The target is an acyl carrier protein from Flavobacteriaceae, or possibly one domain of it. The site is a largely helical, methionine-rich surface bordered by loops, and the binder is a nanobody (VHH). All structures and outcomes here are computed rather than measured, and real binding may differ.

Target sequence: MPEKNIQEIIQASFTKILGHDDFELKNETTAKDIDGWDSITHMMIINDIEEKLGIKFKLMDLMGLKNIEDLNHIISSKLG

Starting nanobody: QVQLQESGGGLVQAGGSLRLSCKASGIISRDFNMTWYRQAPGKERELVALIFLLGRSETVDSVKGRFTISRDNVQNTVYLEMNNLKPEDTAVYYCNAKLLFSDVDYWGQGTQVTVSS

Predicted complex (target, then binder):
Amino acid sequence: MPEKNIQEIIQASFTKILGHDDFELKNETTAKDIDGWDSITHMMIINDIEEKLGIKFKLMDLMGLKNIEDLNHIISSKLG
Amino acid sequence: QVQLQESGGGLVQAGGSLRLSCKASGIISRDFNMTWYRQAPGKERELVALIFLLGRSETVDSVKGRFTISRDNVQNTVYLEMNNLKPEDTAVYYCNAKLLFSDVDYWGQGTQVTVSS
């Protein structure tokens, strides 16, 4: 799957769950940078990404996630 | 800060069941991911099961179908239901709480589980 298409999917999941699009998903972006991104919405966004991409993350991999770069790496590893 | 207290360990015959509890106290929120680890004699500590804030959980393949992790957010307690226990499950079981988006975590003191043949 093209990397740009993956980024559009991630953007859509954030927008859907958070209910706004007032953010940028740069590699260094963290939960502190985006209104509404907290522990609850985090897992909702993850679940939505899994549904859209047809993948299932290992929860151990998600435990170390700190920013969007980490998220991109985890997604890439699942898509091969 | 956060304090974790495991309980429910003991001696059990193979094929038996135990339920471990991990009660969290102190400044704890629902933002912690909770994990059970175990360490057998002469082995490294290994992950057994984990559960996220909204209840999504995962167990390692070696205990899949036999162990179930759950949480009670009112009681701030995480459980590990262990069924069809085998001698290989003998270990000290540790509870771990890890704060989301952080390297901060907390460990309990451990509870011994011994499975006799």

Numbering runs sequentially along each chain, without an antibody scheme. At the start, the nanobody's CDR2 loop covers target Met43, Leu59 and Met63, while CDR3 reaches target Trp37, His42 and Leu65. Each candidate makes substitutions in the incumbent, the best nanobody so far, and is judged against it.

What does Lys98Met/Phe101Trp do in CDR3? It is predicted to be harmless, with no gain, so the starting design stays. Met98 rests on target Met63 as lysine did. The larger Trp101 adds target Lys66 and Asn67 and a hydrogen bond to His42, while binder Leu54 loses target Ile40.

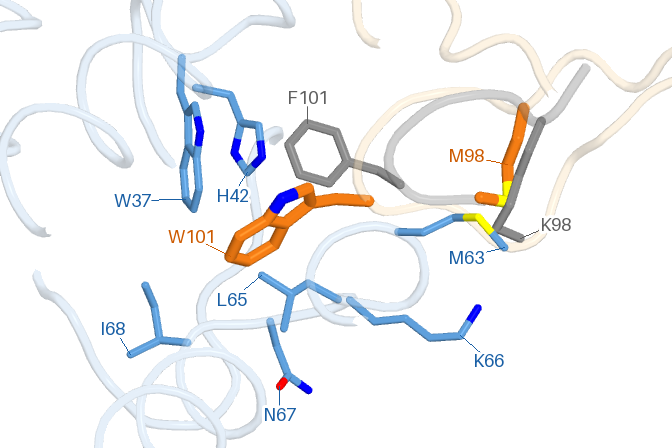
Lys98Met/Phe101Trp, with old side chains gray, new ones orange and target residues, including Trp37, His42 and Met63, blue. These views use one predicted model apiece and draw its polar contacts as dashes; the discussion ignores those that don't recur across predictions.

How does Phe52Tyr/Leu100Phe fare? This pair is predicted to be helpful and becomes the incumbent. In CDR2, Tyr52 keeps the ring's hydrophobic contacts and adds a hydrogen bond to target His42. In CDR3, Phe100 extends beyond target Ser39 and His42 to Ala31, Trp37 and Asp38. Either gain may offset binder Arg56 losing its salt bridge to target Glu50.

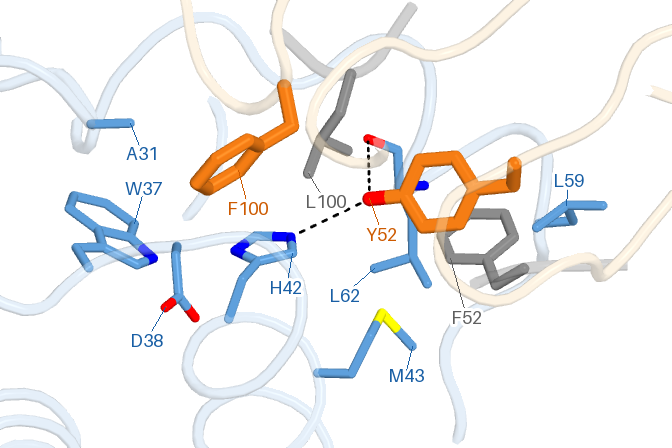
Phe52Tyr/Leu100Phe among target Trp37, His42, Met43 and Leu62.

What about Leu54Trp/Phe101Ile? The prediction is harmful, and the candidate cannot be placed reliably. Leu54 lay against target Met43, while Phe101 nestled among target Trp37, His42 and Leu65. Added bulk in CDR2 or a shorter, branched side chain in CDR3 could be responsible.

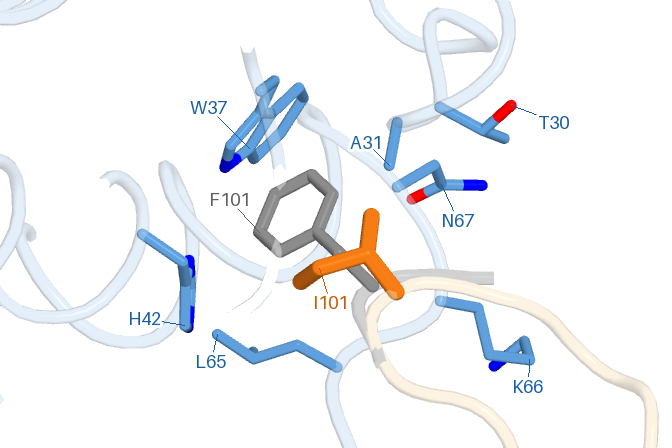
Phe101Ile beside target Trp37, His42 and Leu65.

What follows from Leu53Arg/Arg56Tyr in CDR2? It is predicted to be very harmful, leaving no dependable model of the complex. Leu53 contacted target Ser39 and His42, where a long, charged side chain may fit poorly, but replacing Arg56 beside target Leu59 could also contribute.

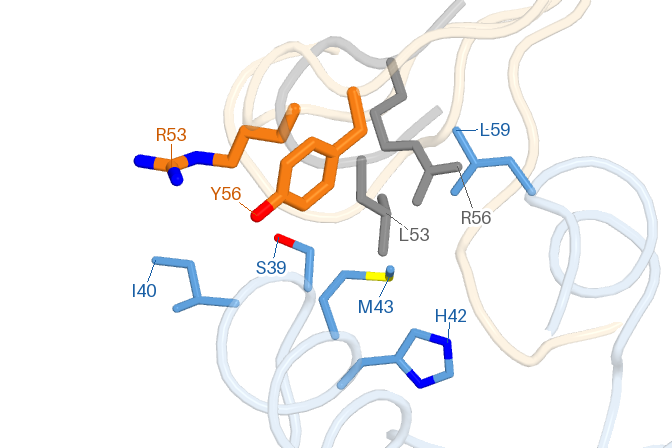
Leu53Arg/Arg56Tyr near target Ser39, His42 and Leu59.

How does Tyr52Ala/Phe100His/Phe101Tyr compare? The set is expected to be very harmful, and its placement is uncertain. Alanine removes the ring and hydroxyl that engaged target Met43 and His42, and both CDR3 rings beside target Trp37 become more polar. Lost hydrophobic packing is a plausible cause.

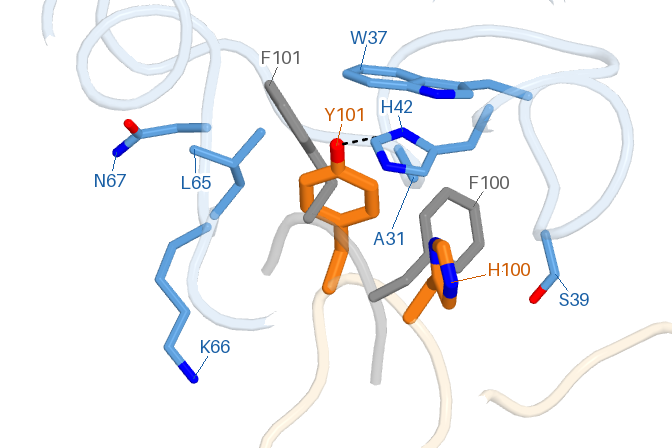
Phe100His/Phe101Tyr with target Trp37, His42 and Leu65.

What happens with Arg30Ser/Phe101Met? The model rates it helpful, and both substitutions are kept. Position 30 in CDR1 only grazes the target before and after. Met101 touches fewer residues than the ring did but preserves backbone hydrogen bonds to target Ala31 and Leu65. Its flexible chain may settle more easily among target Trp37, His42 and Ile68, though its effect is not isolated.

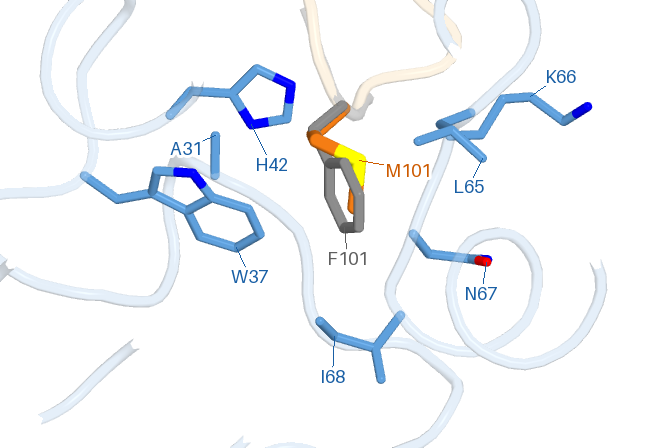
Phe101Met among target Ala31, Trp37, Leu65 and Ile68.

Does Ser102Thr/Asp103Leu change anything in CDR3? It is predicted to be harmful. Thr102 retains the backbone hydrogen bond to target Lys66, and Leu103 leans on that lysine as aspartate did. The contacts do not explain the decline.

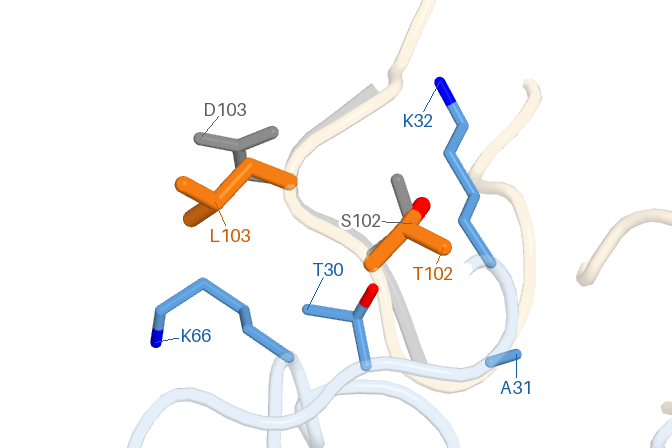
Ser102Thr/Asp103Leu beside target Lys32 and Lys66.

And Gly55Asn/Lys98Asp? This candidate also comes out as harmful. Position 55 in CDR2 makes no lasting contact either way. Asp98 trades a glancing touch on target Met63 for a hydrogen bond to the Gly64 backbone. Reversing the charge or losing glycine's flexibility may cost more than that bond returns.

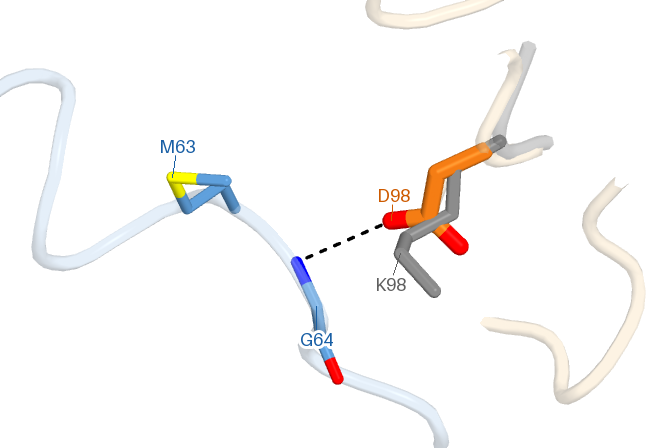
Lys98Asp near target Met63 and Gly64.

What is the effect of Tyr52Phe/Met101Leu? A harmful one is predicted. Phe52 keeps its hydrophobic neighbours but lacks the hydroxyl for bonding to target His42. Leu101 loses the backbone bonds to target Ala31 and Leu65, along with contact with Asn67 and Ile68. Both conservative substitutions thus remove hydrogen bonds, and either could matter.

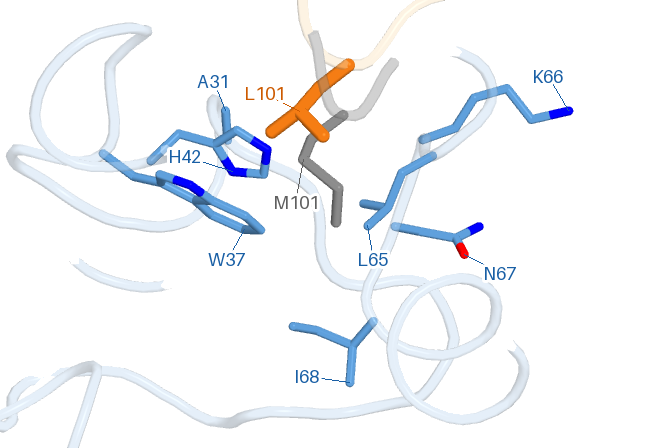
Met101Leu with target Ala31, Leu65, Asn67 and Ile68.

Where does Tyr52Leu/Leu54Phe/Phe100Leu lead? It is predicted to be very harmful, with no trustworthy arrangement on the target. Leucines replace the two rings that met target His42, while position 54 grows beside target Met43. Their separate effects cannot be told apart here.

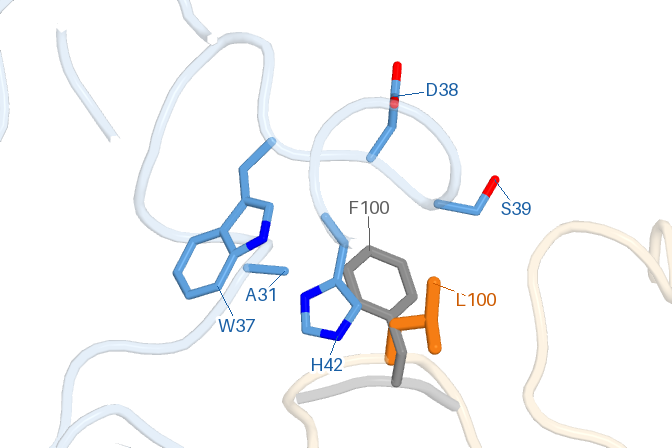
Phe100Leu beside target Trp37, Asp38 and His42.

What comes of Ser29Asp/Asn33Ser/Ser57Thr? The trio is predicted to be helpful and is carried forward. In CDR1, position 29 still has no stable contact, and the smaller Ser33 draws back from target Met63. In CDR2, position 57 still only brushes target Leu59. The benefit may be indirect, since binder Asp31 gains a hydrogen bond to the target Ser39 backbone, and binder Lys98 and Met101 settle against target Met63 and Ala31, respectively.

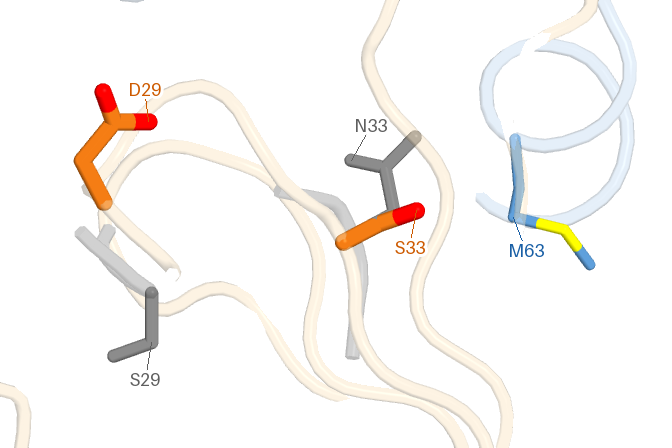
Ser29Asp/Asn33Ser, shown with target Met63.

How about Leu53Gln/Phe100Met? The computed result is very harmful, and no clear binding geometry emerges. Glutamine brings a polar amide where leucine met target Ser39, His42 and Met43, and methionine removes the flat ring against target Trp37. Either might loosen this patch.

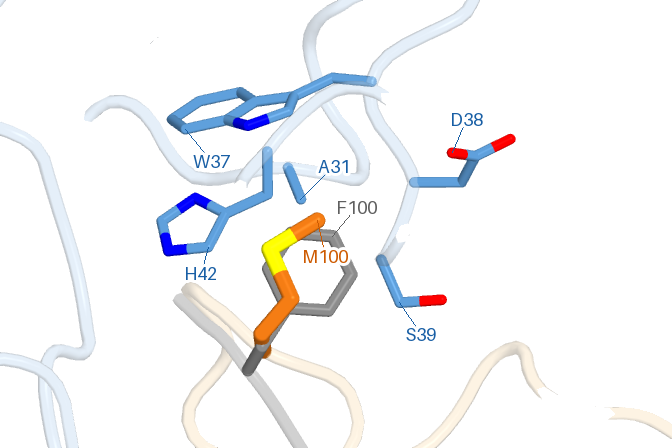
Phe100Met near target Trp37, Ser39 and His42.

What does Ser30Thr/Leu53Val/Phe100Pro bring? It is predicted to be very harmful. Thr30 remains peripheral, but the shorter Val53 loses target His42, and Pro100 keeps only that histidine of the ring's former partners. Binder Asp31 also loses its bond to the target Ser39 backbone. Thinner packing and proline's constraint on CDR3 are both plausible causes.

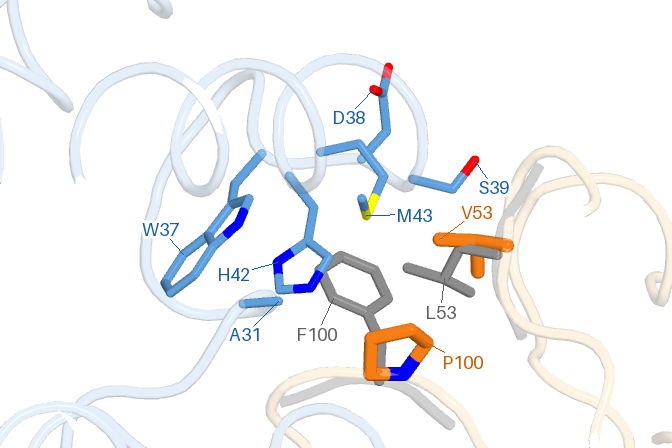
Leu53Val/Phe100Pro among target Trp37, Ser39, His42 and Met43.

How does Arg56Leu/Phe100Leu turn out? It is predicted to be harmless but no better, so the incumbent stands. Leu56 contacts target Leu59 as arginine did, suggesting that the charge is dispensable. Leu100 gives up target Trp37 and Ser39 but holds Ala31, Asp38 and His42, so a ring appears optional in this pairing.

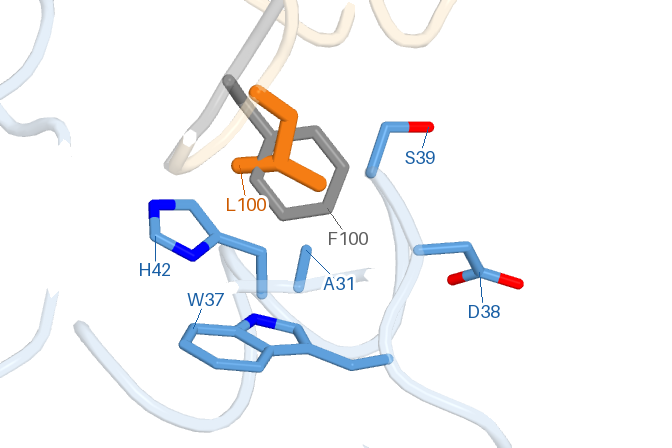
Phe100Leu with target Ala31, Asp38 and His42.

What if the candidate is Phe32Tyr/Arg56Leu/Lys98Asp? Then the prediction is very harmful. Position 32 in CDR1 has no persistent contact, and Leu56 keeps target Leu59. Asp98 again bonds to the target Gly64 backbone, while binder positions 98 and 52 both lose target Met63. Since Leu56 was tolerated earlier, suspicion falls on aspartate beside this hydrophobic patch, although Tyr32 is not cleared.

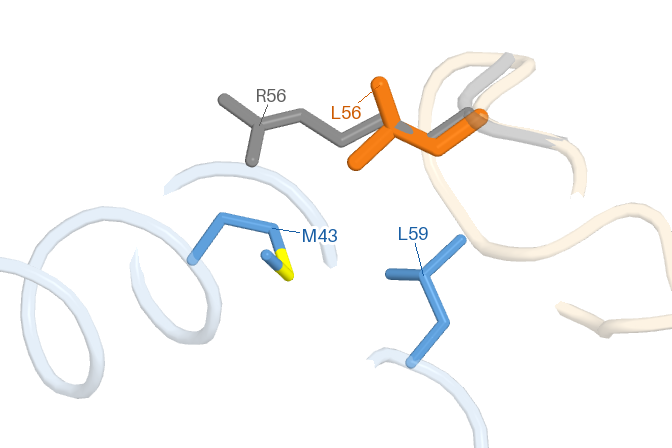
Arg56Leu beside target Met43 and Leu59.

How does CDR2 respond to Leu53Pro/Gly55Asp/Arg56Leu? The combination is expected to be harmful. Pro53 merely skims target Ser39, whereas leucine also covered His42 and Met43. Asp55 finds no steady partner, and Leu56 stays on target Leu59. Lost packing or an altered loop shape may account for the result.

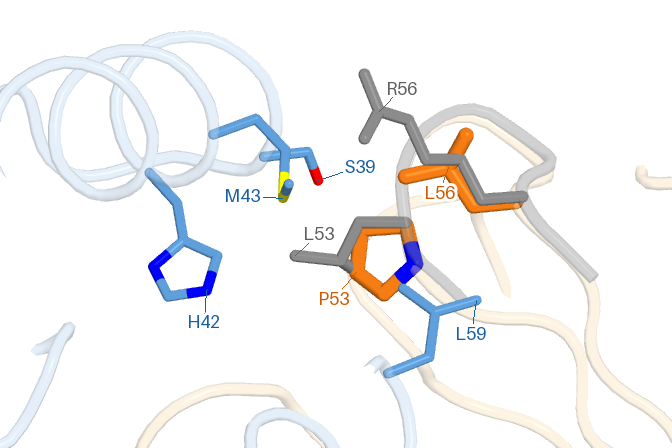
Leu53Pro/Arg56Leu near target Ser39, His42, Met43 and Leu59.

What about Phe100Trp/Met101Leu? This pair is predicted to be very harmful. The bigger Trp100 reaches no new partners. Leu101 loses target His42, Asn67 and Ile68 and the backbone bond to Ala31, while binder Ser102 loses its backbone bond to target Lys66. Together these suggest that CDR3 sits less well against the target's loops.

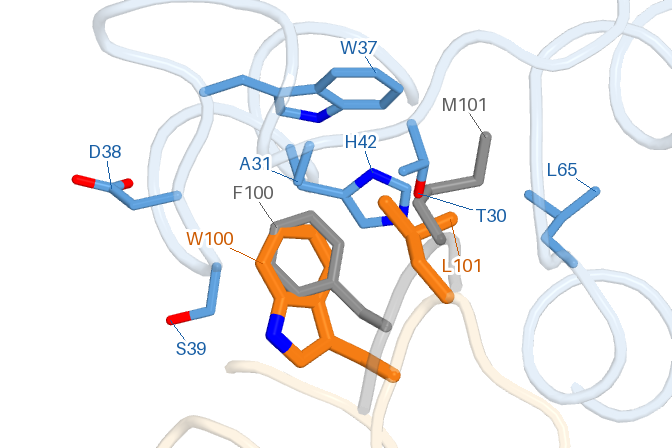
Phe100Trp/Met101Leu among target Ala31, Trp37, His42 and Leu65.

Does Asp31Ser/Asp103Trp make a difference? It is predicted to be neutral and is not adopted. Ser31 in CDR1 gives up the hydrogen bonds to target Ser39, while Trp103 in CDR3 lies more fully against target Lys66. The changes may cancel, or both may matter little.

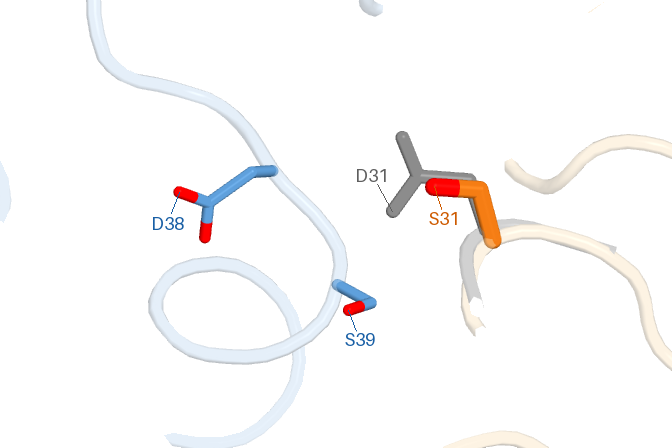
Asp31Ser beside target Asp38 and Ser39.

What results from Tyr52Leu/Arg56Met? The model finds it very harmful. Leu52 keeps target Met43 and Leu59 but loses packing with Leu62 and Met63, as well as hydrogen bonds to His42 and the Leu62 backbone. Met56 shifts from target Leu59 to Met43, and binder Leu53 loses its packing. Tyrosine may therefore help seat the surrounding loop.

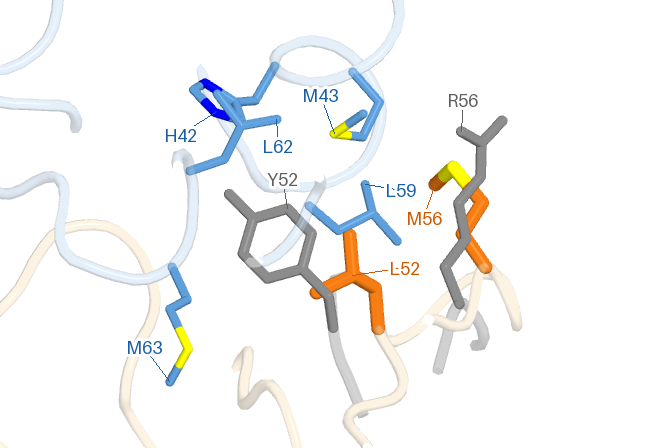
Tyr52Leu/Arg56Met with target His42, Met43, Leu59, Leu62 and Met63.

Which design is best overall? It carries Ser29Asp/Arg30Ser/Asn33Ser/Phe52Tyr/Ser57Thr/Leu100Phe/Phe101Met and is predicted to be far better than the start, with moderate confidence in its modelled interface.

Final nanobody: QVQLQESGGGLVQAGGSLRLSCKASGIIDSDFSMTWYRQAPGKERELVALIYLLGRTETVDSVKGRFTISRDNVQNTVYLEMNNLKPEDTAVYYCNAKLFMSDVDYWGQGTQVTVSS

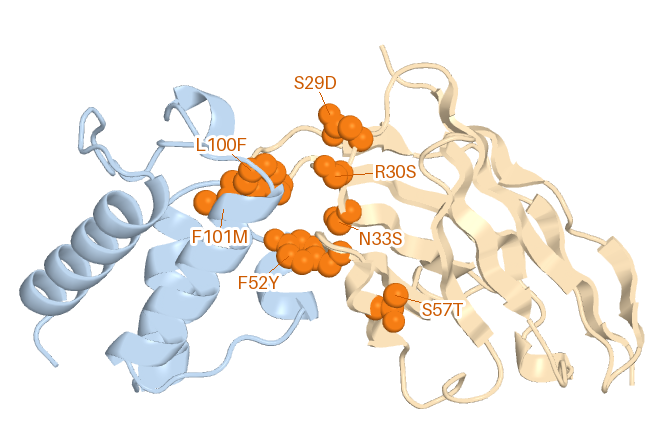
The final complex, with the target pale blue, the nanobody pale orange and side chains that differ from the start as orange spheres.

What does this target want from a binder? The predictions favor hydrophobic packing around target His42, secured by hydrogen bonds. In CDR2, they favor Tyr52, whose ring covers target Met43, Leu59, Leu62 and Met63 while its hydroxyl can bond to His42, with Leu53 packed alongside. Binder Leu47, Leu50 and Leu54 extend the cover over the target's methionines. In CDR3, they favor phenylalanine at 100, with leucine tolerated in one pairing, and flexible methionine at 101, with the backbones of 101 and 102 bonded to target Ala31 and Lys66. Small serines at binder positions 30 and 33 accompany gains, and position 56 seems not to need its charge.

The predictions disfavor candidates that replace binder Tyr52 or Leu53, put an aromatic ring at 54, replace Gly55, introduce aspartate at 98, or put leucine or isoleucine at 101. Histidine, methionine, proline and tryptophan at 100 also appear only in very harmful candidates. Because the substitutions all come in combinations, these preferences for single positions remain inferences.